Biochemist: The target is a bacterial protein containing a DUF1844 domain. Its sequence is: MSSLWTPDGEHQVPPKGDEGPGGRAPADTAASETDQPGDPSGDTLRAAAAAMGLDIDEMGPEELEQLRTELAEMMRVRREVAATPASEMLTNHMMRLFDLTTIYLEGDPPAFGEAATVIEAFRAVLDALGDRLGDSEPTLREALGQLQMLFVQLKNAQDSAAG

The starting design is an 81-residue minibinder: SANKILTKLVLHQVKKKGNKRIFRDNIIMLYKKLMAAPEVDKDLADELLDYGMKYVAAPDDDEEMRQKTIDFMESFIETLN

The predicted pose of the binder on its target:
Amino acid sequence: MSSLWTPDGEHQVPPKGDEGPGGRAPADTAASETDQPGDPSGDTLRAAAAAMGLDIDEMGPEELEQLRTELAEMMRVRREVAATPASEMLTNHMMRLFDLTTIYLEGDPPAFGEAATVIEAFRAVLDALGDRLGDSEPTLREALGQLQMLFVQLKNAQDSAAG
Amino acid sequence: SANKILTKLVLHQVKKKGNKRIFRDNIIMLYKKLMAAPEVDKDLADELLDYGMKYVAAPDDDEEMRQKTIDFMESFIETLN
């Protein structure tokens, strides 16, 4: 599974006009409706519909406009992600790894093997990148220390339970 | 505590004016963890989510909303162990 999350954010978009005063395609060149940044071309629209098993020639005008709007939003989101520094994206993924480790350690019984695997991945990224992770790097190192301490504390408690 | 570290990381995102989609996903994850933690003040966790969603919804140049979110998060962090 790639670093891209399943895009369930389509209904987590804030409830507001996300395109502002020019939401519909107001710039009119008469040559093409694809003049506006982010608006899908007719070829892009056809390819997207075909990928979903749809023939745009069989779709009504309202269905086509909804598809166009959805594709424009998806294309906007992709541009936004591509413009985001890798350090910010990786910090986000590290937060997910941190959470995953706590899930394994908080299980009943704790899944120490799985937690150890995730902790090793977390450490490997920190060691490889260091300050390339940006301003969050010291906090991520603190996070690693907390995971290691929690692991040891829980492991010691398990080992002492026989006594 | 784990929740304090996560909240600090999310606060960094607001301070650096990071990607709001990333922040939204993280504030939701953080909220779920805070609501599951018995020691966390649930009214404060609700308020954290409310500030976060308002920040996401605000225009990118709304420095007042951004600073309010920062101020609340800093005070919220001090309530965590």
């Amino acid at each position: 599974m790639s670093s891209l999350w399943t895009p369930d954010g389509e209904h987590q978009v804030p409830p507001k006009g996300d395109e502002g005063p020019g939401g519909r395609a107001p710039a009119d060149t008469a040559a093409s409706e694809t003049d506006q940044p982010g608006d899908p071309s007719g070829d892009t629209l056809r390819a997207a519909a075909a990928a979903m098993g749809l023939d745009i020639d069989e779709m009504g005008p309202e269905e086509l406009e909804q598809l166009r709007t959805e594709l424009a939003e998806m294309m906007r989101v992709r541009r936004e992600v591509a413009a985001t520094p890798a350090s910010e994206m990786l910090t986000n993924h590290m937060m997910r790894l941190f959470d995953l480790t706590t899930i394994y350690l908080e299980g009943d019984p704790p899944a120490f093997g799985e937690a150890a695997t995730v902790i090793e991945a977390f450490r490997a990224v920190l060691d490889a990148l260091g300050d390339r992770l940006g301003d969050s790097e010291p906090t991520l190192r603190e996070a690693l220390g907390q995971l290691q301490m929690l692991f040891v504390q829980l492991k010691n408690a398990q080992d002492s339970a026989a006594g | 505590s784990a929740n304090k570290i996560l909240t600090k990381l999310v606060l960094h995102q607001v301070k650096k004016k990071g990607n709001k989609r990333i922040f939204r996903d993280n504030i939701i994850m953080l909220y779920k963890k805070l609501m599951a933690a018995p020691e966390v003040d649930k009214d404060l966790a609700d308020e954290l989510l409310d500030y976060g969603m308002k920040y996401v919804a605000a225009p990118d140049d709304d420095e007042e909303m951004r600073q309010k979110t920062i101020d609340f998060m800093e005070s919220f962090i001090e309530t965590l162990n």

What kind of site does it face?

Structural biologist: A mostly helical surface, where the target's hydrophobic Met89, Met95, Phe98 and Leu140 lie among polar and charged residues, many of them acidic. The binder meets it mainly through its first two helices. Every structure and binding effect discussed here is computed, with no measurement behind it.

Biochemist: Call the best design so far the parent, and compare each variant with that. What does Ala2→Ile + Arg24→Ser do?

Structural biologist: The pair is predicted to be harmless but brings no gain, so the parent stays. In helix 1, Ala2 rests against target Phe98, and the larger isoleucine also reaches target Thr102. Position 24, in helix 2, has no lasting contact with the target as either residue.

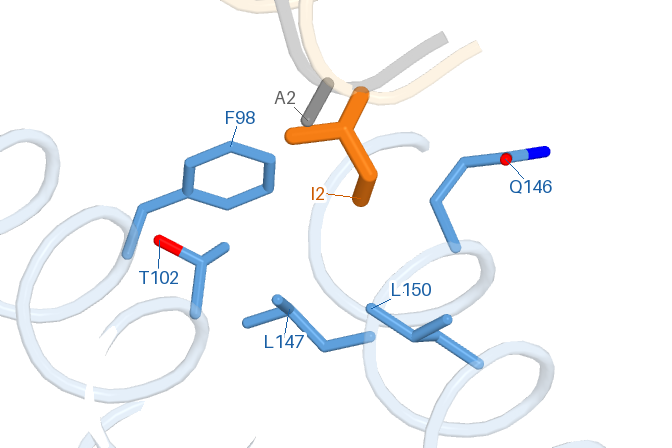
Ala2→Ile near target Phe98, Thr102 and Gln146, with the old side chain gray, the new one orange and target residues blue. Only one of the repeated predictions is pictured each time, with dashes for its possible hydrogen bonds; a bond that most other predictions lack is treated as absent in the text.

Biochemist: What about His12→Lys?

Structural biologist: The predicted effect is neutral, and histidine remains. His12, in helix 1, hydrogen-bonds to target Thr139, whereas lysine only brushes the target's Asp135, Ser136 and Thr139. That suggests this hydrogen bond is dispensable.

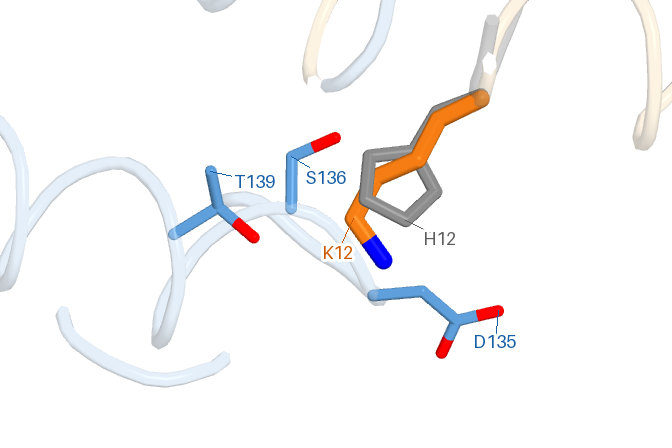
His12→Lys beside target Asp135, Ser136 and Thr139.

Biochemist: And Ile22→Leu + Ile28→Leu, both in helix 2?

Structural biologist: This variant roughly matches the parent in silico and is not kept. Leu22 lies against the target's Glu88, Met89 and Asn92 just as isoleucine does, reasonably enough for an isomer of similar hydrophobicity. Neither residue at position 28 steadily touches the target.

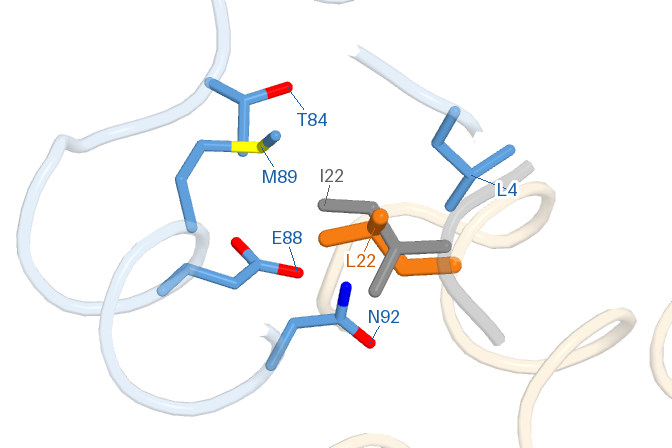
Ile22→Leu with target Glu88, Met89 and Asn92.

Biochemist: How does Lys8→His + Met29→Asp fare?

Structural biologist: It is expected to bind about as well as the parent, which stays. Lys8, in helix 1, only grazes target Thr139 and Glu142, and histidine grazes just the threonine. Met29, in helix 2, leans on target Arg96 and Asp99, while aspartate puts a negative charge beside that same Asp99. This looks unfavorable, and the contacts don't explain why it is tolerated.

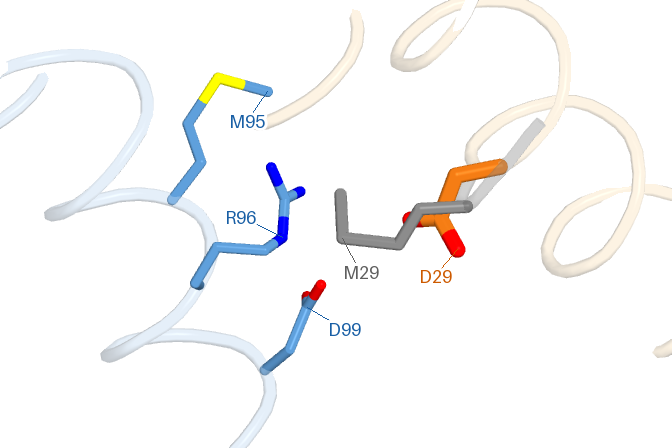
Met29→Asp near target Met95, Arg96 and Asp99.

Biochemist: What happens with Lys16→Asn?

Structural biologist: It outperforms in silico and becomes the parent. Lys16, in helix 1, forms a salt bridge with target Asp135, which the shorter, neutral asparagine hardly reaches. Binder Met29 also loses contact with target Arg96. Exposed salt bridges often contribute little, since water solvates both charges well, but these losses don't account for an improvement.

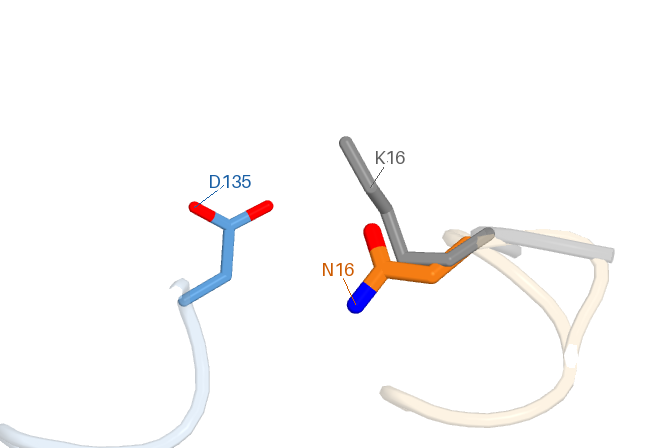
Lys16→Asn beside target Asp135.

Biochemist: And Lys8→Tyr?

Structural biologist: That mutation is predicted to be harmful, so lysine stays. In this parent, Lys8 lies along target Thr139 and forms a salt bridge with target Glu142. Tyrosine merely skims the threonine, although binder Met29 regains target Arg96. Losing the charge pair is a plausible cause; the earlier histidine may be tolerated because its parent has no such bridge to lose.

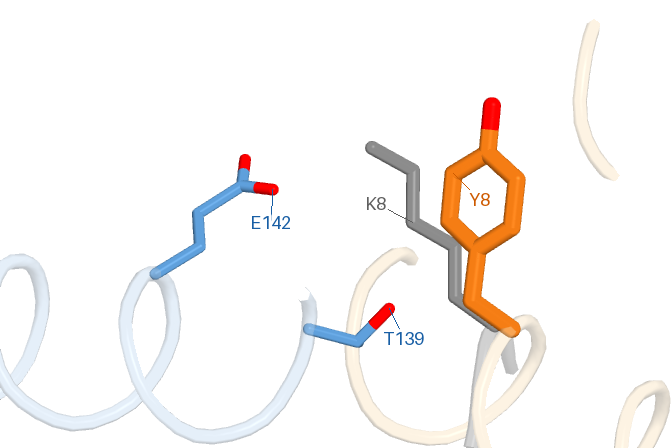
Lys8→Tyr with target Thr139 and Glu142.

Biochemist: What does Asp25→Ser do in helix 2?

Structural biologist: It makes little predicted difference and is set aside. Aspartate scarcely touches target Arg96, while serine hydrogen-bonds to it. Binder Met29 also regains that arginine, but binder Lys33 loses its packing against target Asp99, so the changes may offset each other.

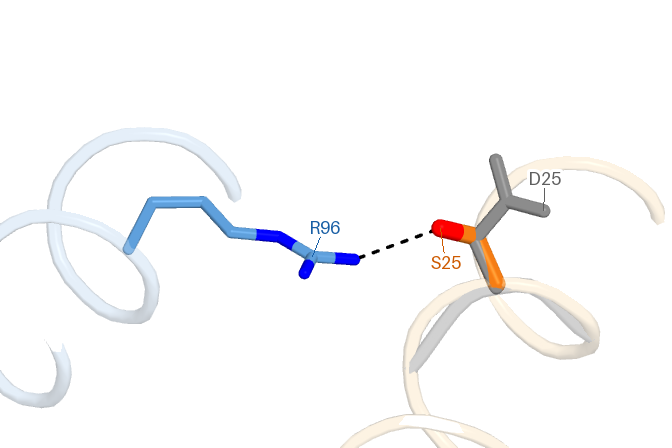
Asp25→Ser near target Arg96, with the old binder superimposed on the new pose.

Biochemist: How about Asn19→Ser, in the loop between the two helices?

Structural biologist: The predicted effect is neutral, so asparagine stays. Both residues make a backbone hydrogen bond with target Glu88. Serine adds a hydrogen bond to target Glu80, and binder Arg21 no longer sits near the like charge of target Arg76, yet neither change translates into a gain.

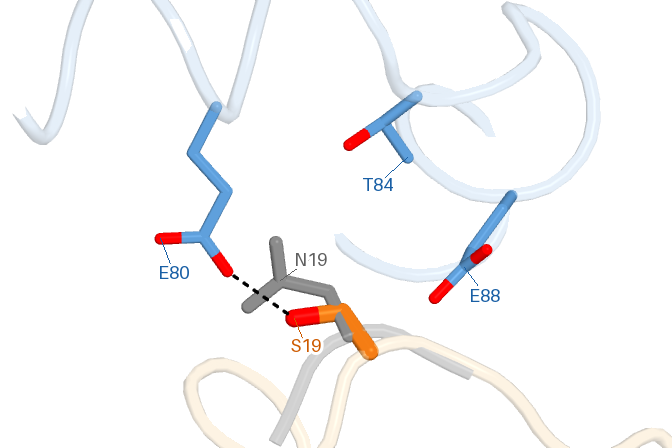
Asn19→Ser among target Glu80, Thr84 and Glu88.

Biochemist: What comes of Ala2→Pro + Ile22→Trp?

Structural biologist: This variant is expected to be a stronger binder, and both mutations carry forward. Proline, often well tolerated at the start of a helix, keeps target Phe98 and adds target Thr102. Ile22 touches the target's Met89 and Asn92, whereas tryptophan spreads across its Glu80, Val81 and Met89 and hydrogen-bonds to its Thr84. A broad ring with an NH donor seems suited to that partly polar patch.

Elsewhere, binder Gln13 gains a hydrogen bond to target Asn92, binder Met29 regains target Arg96, and binder Arg21 is no longer close to target Arg76. Since the mutations arrive together, neither can take the credit alone.

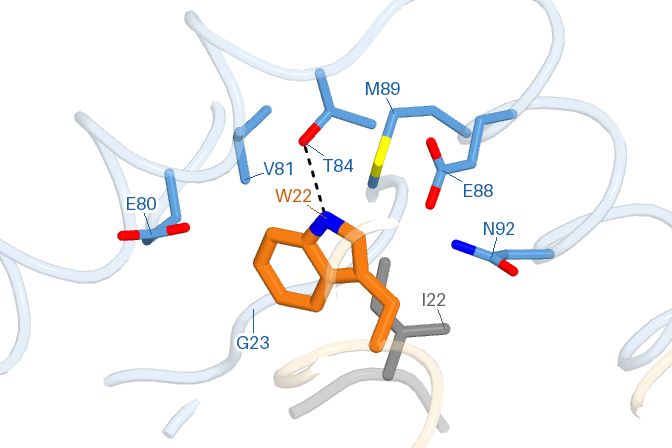
Ile22→Trp with target Glu80, Val81, Thr84, Met89 and Asn92.

Biochemist: How does Asp25→Ser behave on this parent?

Structural biologist: Again it is predicted to be harmless without helping, and it is not adopted. Serine once more turns a marginal contact with target Arg96 into a hydrogen bond, while binder Arg21 returns near target Arg76. An extra hydrogen bond need not improve a design.

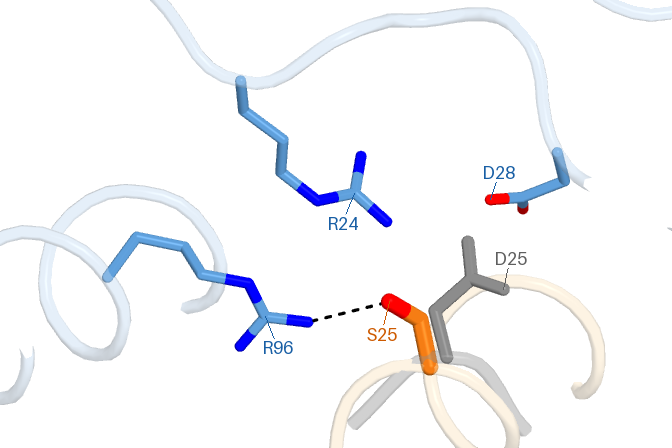
Asp25→Ser with the target's Arg96, Arg24 and Asp28.

Biochemist: And Leu9→Met + Gln13→Tyr, in helix 1?

Structural biologist: The pair underperforms in silico and is dropped. Leu9 nestles against the target's Met95, Thr139 and Leu140; methionine keeps the first but trades the others for target Phe98 and Ala143. Tyr13 preserves glutamine's contacts with target Asn92 and Met95 and adds target Glu88. Binder Leu6, however, loses target Met95. Disturbed hydrophobic packing may be responsible, though either mutation could cause it.

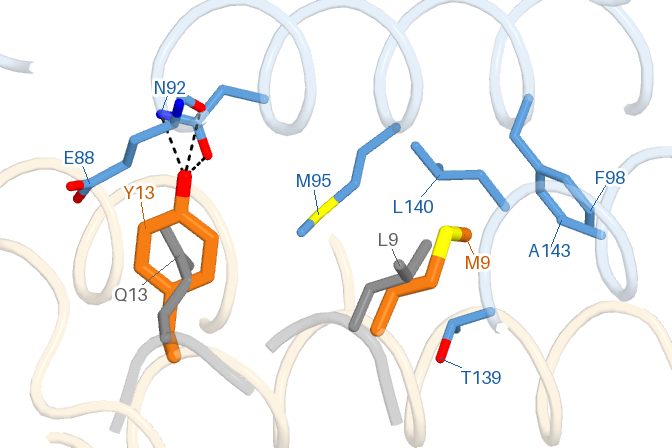
Leu9→Met + Gln13→Tyr facing target Asn92, Met95, Phe98, Thr139 and Leu140.

Biochemist: What about Pro2→Gln + Met29→Val?

Structural biologist: The predicted effect is negative, so the parent stands. Gln2 keeps proline's contacts and adds a hydrogen bond to target Glu106. The short, branched Val29 loses methionine's hold on target Arg96 and Asp99. Hydrogen bonds from binder Asn26 to target Arg96 and from binder Lys33 to target Thr102 also disappear. A loosened helix 2 could explain it, but the variant with aspartate at position 29 is tolerated, and removing proline may matter too.

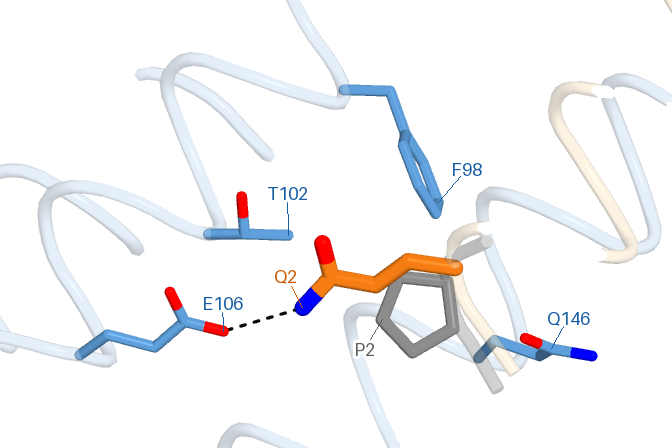
Pro2→Gln near target Phe98, Thr102 and Glu106.

Biochemist: How does Leu6→Val + Lys33→Gln compare?

Structural biologist: It is expected to be a weaker binder and is discarded. In helix 1, Leu6 spans target Met95 and Phe98, but the shorter valine reaches only the phenylalanine. In helix 2, Lys33 makes a salt bridge with target Asp99 and a hydrogen bond to target Thr102; neutral glutamine offers just a hydrogen bond to the aspartate. Lost packing, lost charge or both may be to blame.

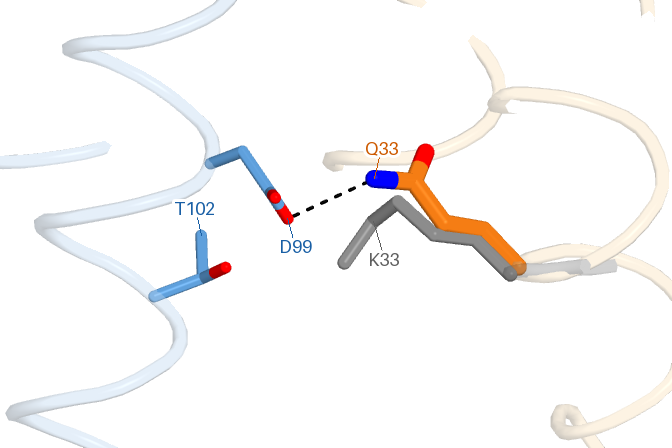
Lys33→Gln beside target Asp99 and Thr102.

Biochemist: What does Arg21→Ala do?

Structural biologist: It underperforms by a wide margin in silico, so arginine stays. From helix 2, Arg21 forms a salt bridge with target Glu73 and lies against target Glu80. Alanine reaches neither, and the neighboring binder Trp22 loses both its contact with target Glu80 and its hydrogen bond to target Thr84. The arginine probably complements this acidic patch while also helping to seat the tryptophan.

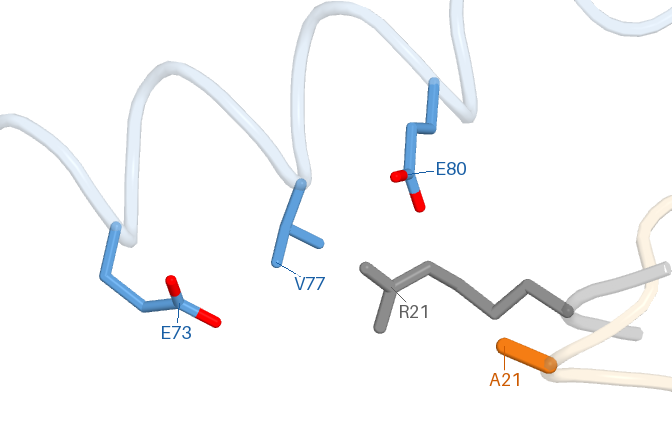
Arg21→Ala with target Glu73, Val77 and Glu80.

Biochemist: And Ser1→Leu, at the binder's N-terminus?

Structural biologist: It is predicted to be harmful, and serine is retained. Serine lightly touches target Gln146, while leucine makes fuller contact, so the contacts don't explain the decline. A greasy side chain may simply be a poor match for that polar spot.

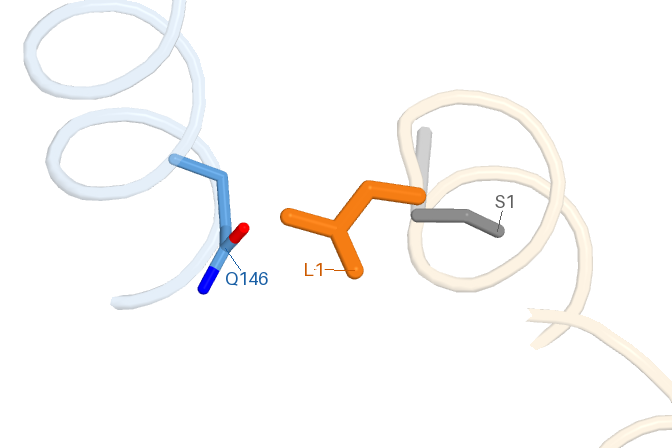
Ser1→Leu beside target Gln146.

Biochemist: What happens with Met29→Trp?

Structural biologist: This mutation is predicted to be helpful, and the variant becomes the parent. Tryptophan keeps methionine's contacts with target Arg96 and Asp99 and extends to target Met95, though binder Lys33 loses its hydrogen bond to target Thr102. The large ring likely covers more nonpolar surface, reaching a methionine that neither aspartate nor valine engages from here.

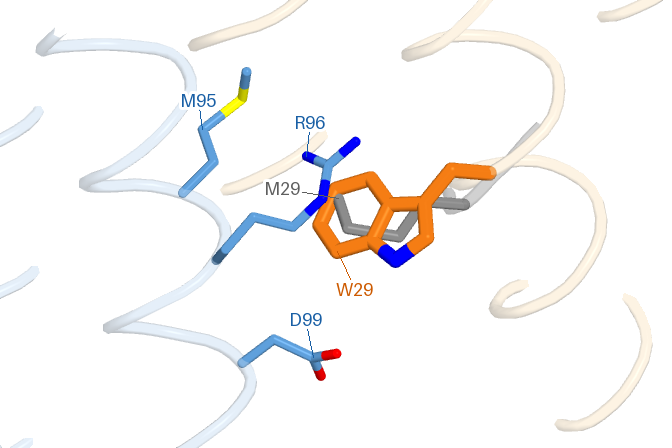
Met29→Trp against target Met95, Arg96 and Asp99.

Biochemist: Which design is best overall?

Structural biologist: The one carrying Ala2→Pro + Lys16→Asn + Ile22→Trp + Met29→Trp. It far outperforms the starting design in silico, and its interface is predicted with confidence. Its sequence is: SPNKILTKLVLHQVKNKGNKRWFRDNIIWLYKKLMAAPEVDKDLADELLDYGMKYVAAPDDDEEMRQKTIDFMESFIETLN

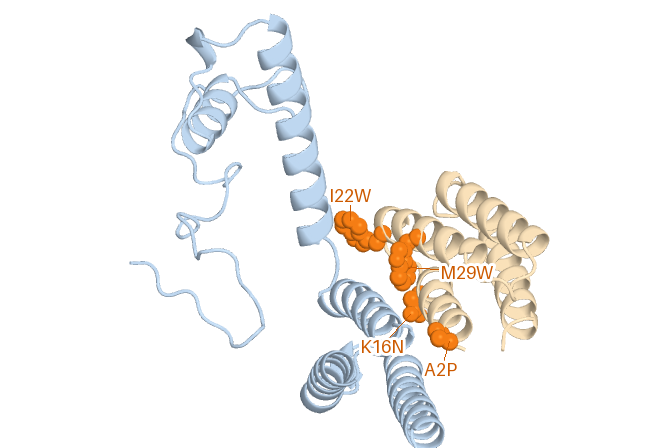
The whole final complex, with the target pale blue, the binder pale orange and side chains that differ from the start as orange spheres.

Biochemist: So what does this target want from a binder?

Structural biologist: The predictions favor a hydrophobic face on helix 1, with Pro2, Ile5, Leu6 and Leu9 covering the target's Met95, Phe98, Leu140 and Ala143. On helix 2 they favor large aromatics: Trp29 reaching target Met95, and Trp22 over target Val81 and Met89, although Trp22 is supported only jointly with Pro2.

Around that core, they favor positive side chains paired with the target's acids. Binder Arg21 with target Glu73 is the clearest case, followed by Lys8 with target Glu142 and, less certainly, Lys33 with target Asp99. Position 16 is the exception, where neutral asparagine is preferred. The binder's polar Gln13 and Asn26 supply hydrogen bonds to target Asn92.

The predictions argue against truncating Arg21, or placing tyrosine at position 8 or leucine at position 1. They also disfavor the paired mutations that shorten Leu6, replace Leu9 or put valine at position 29. Extra hydrogen bonds from serine at position 19 or 25 bring no expected gain in binding.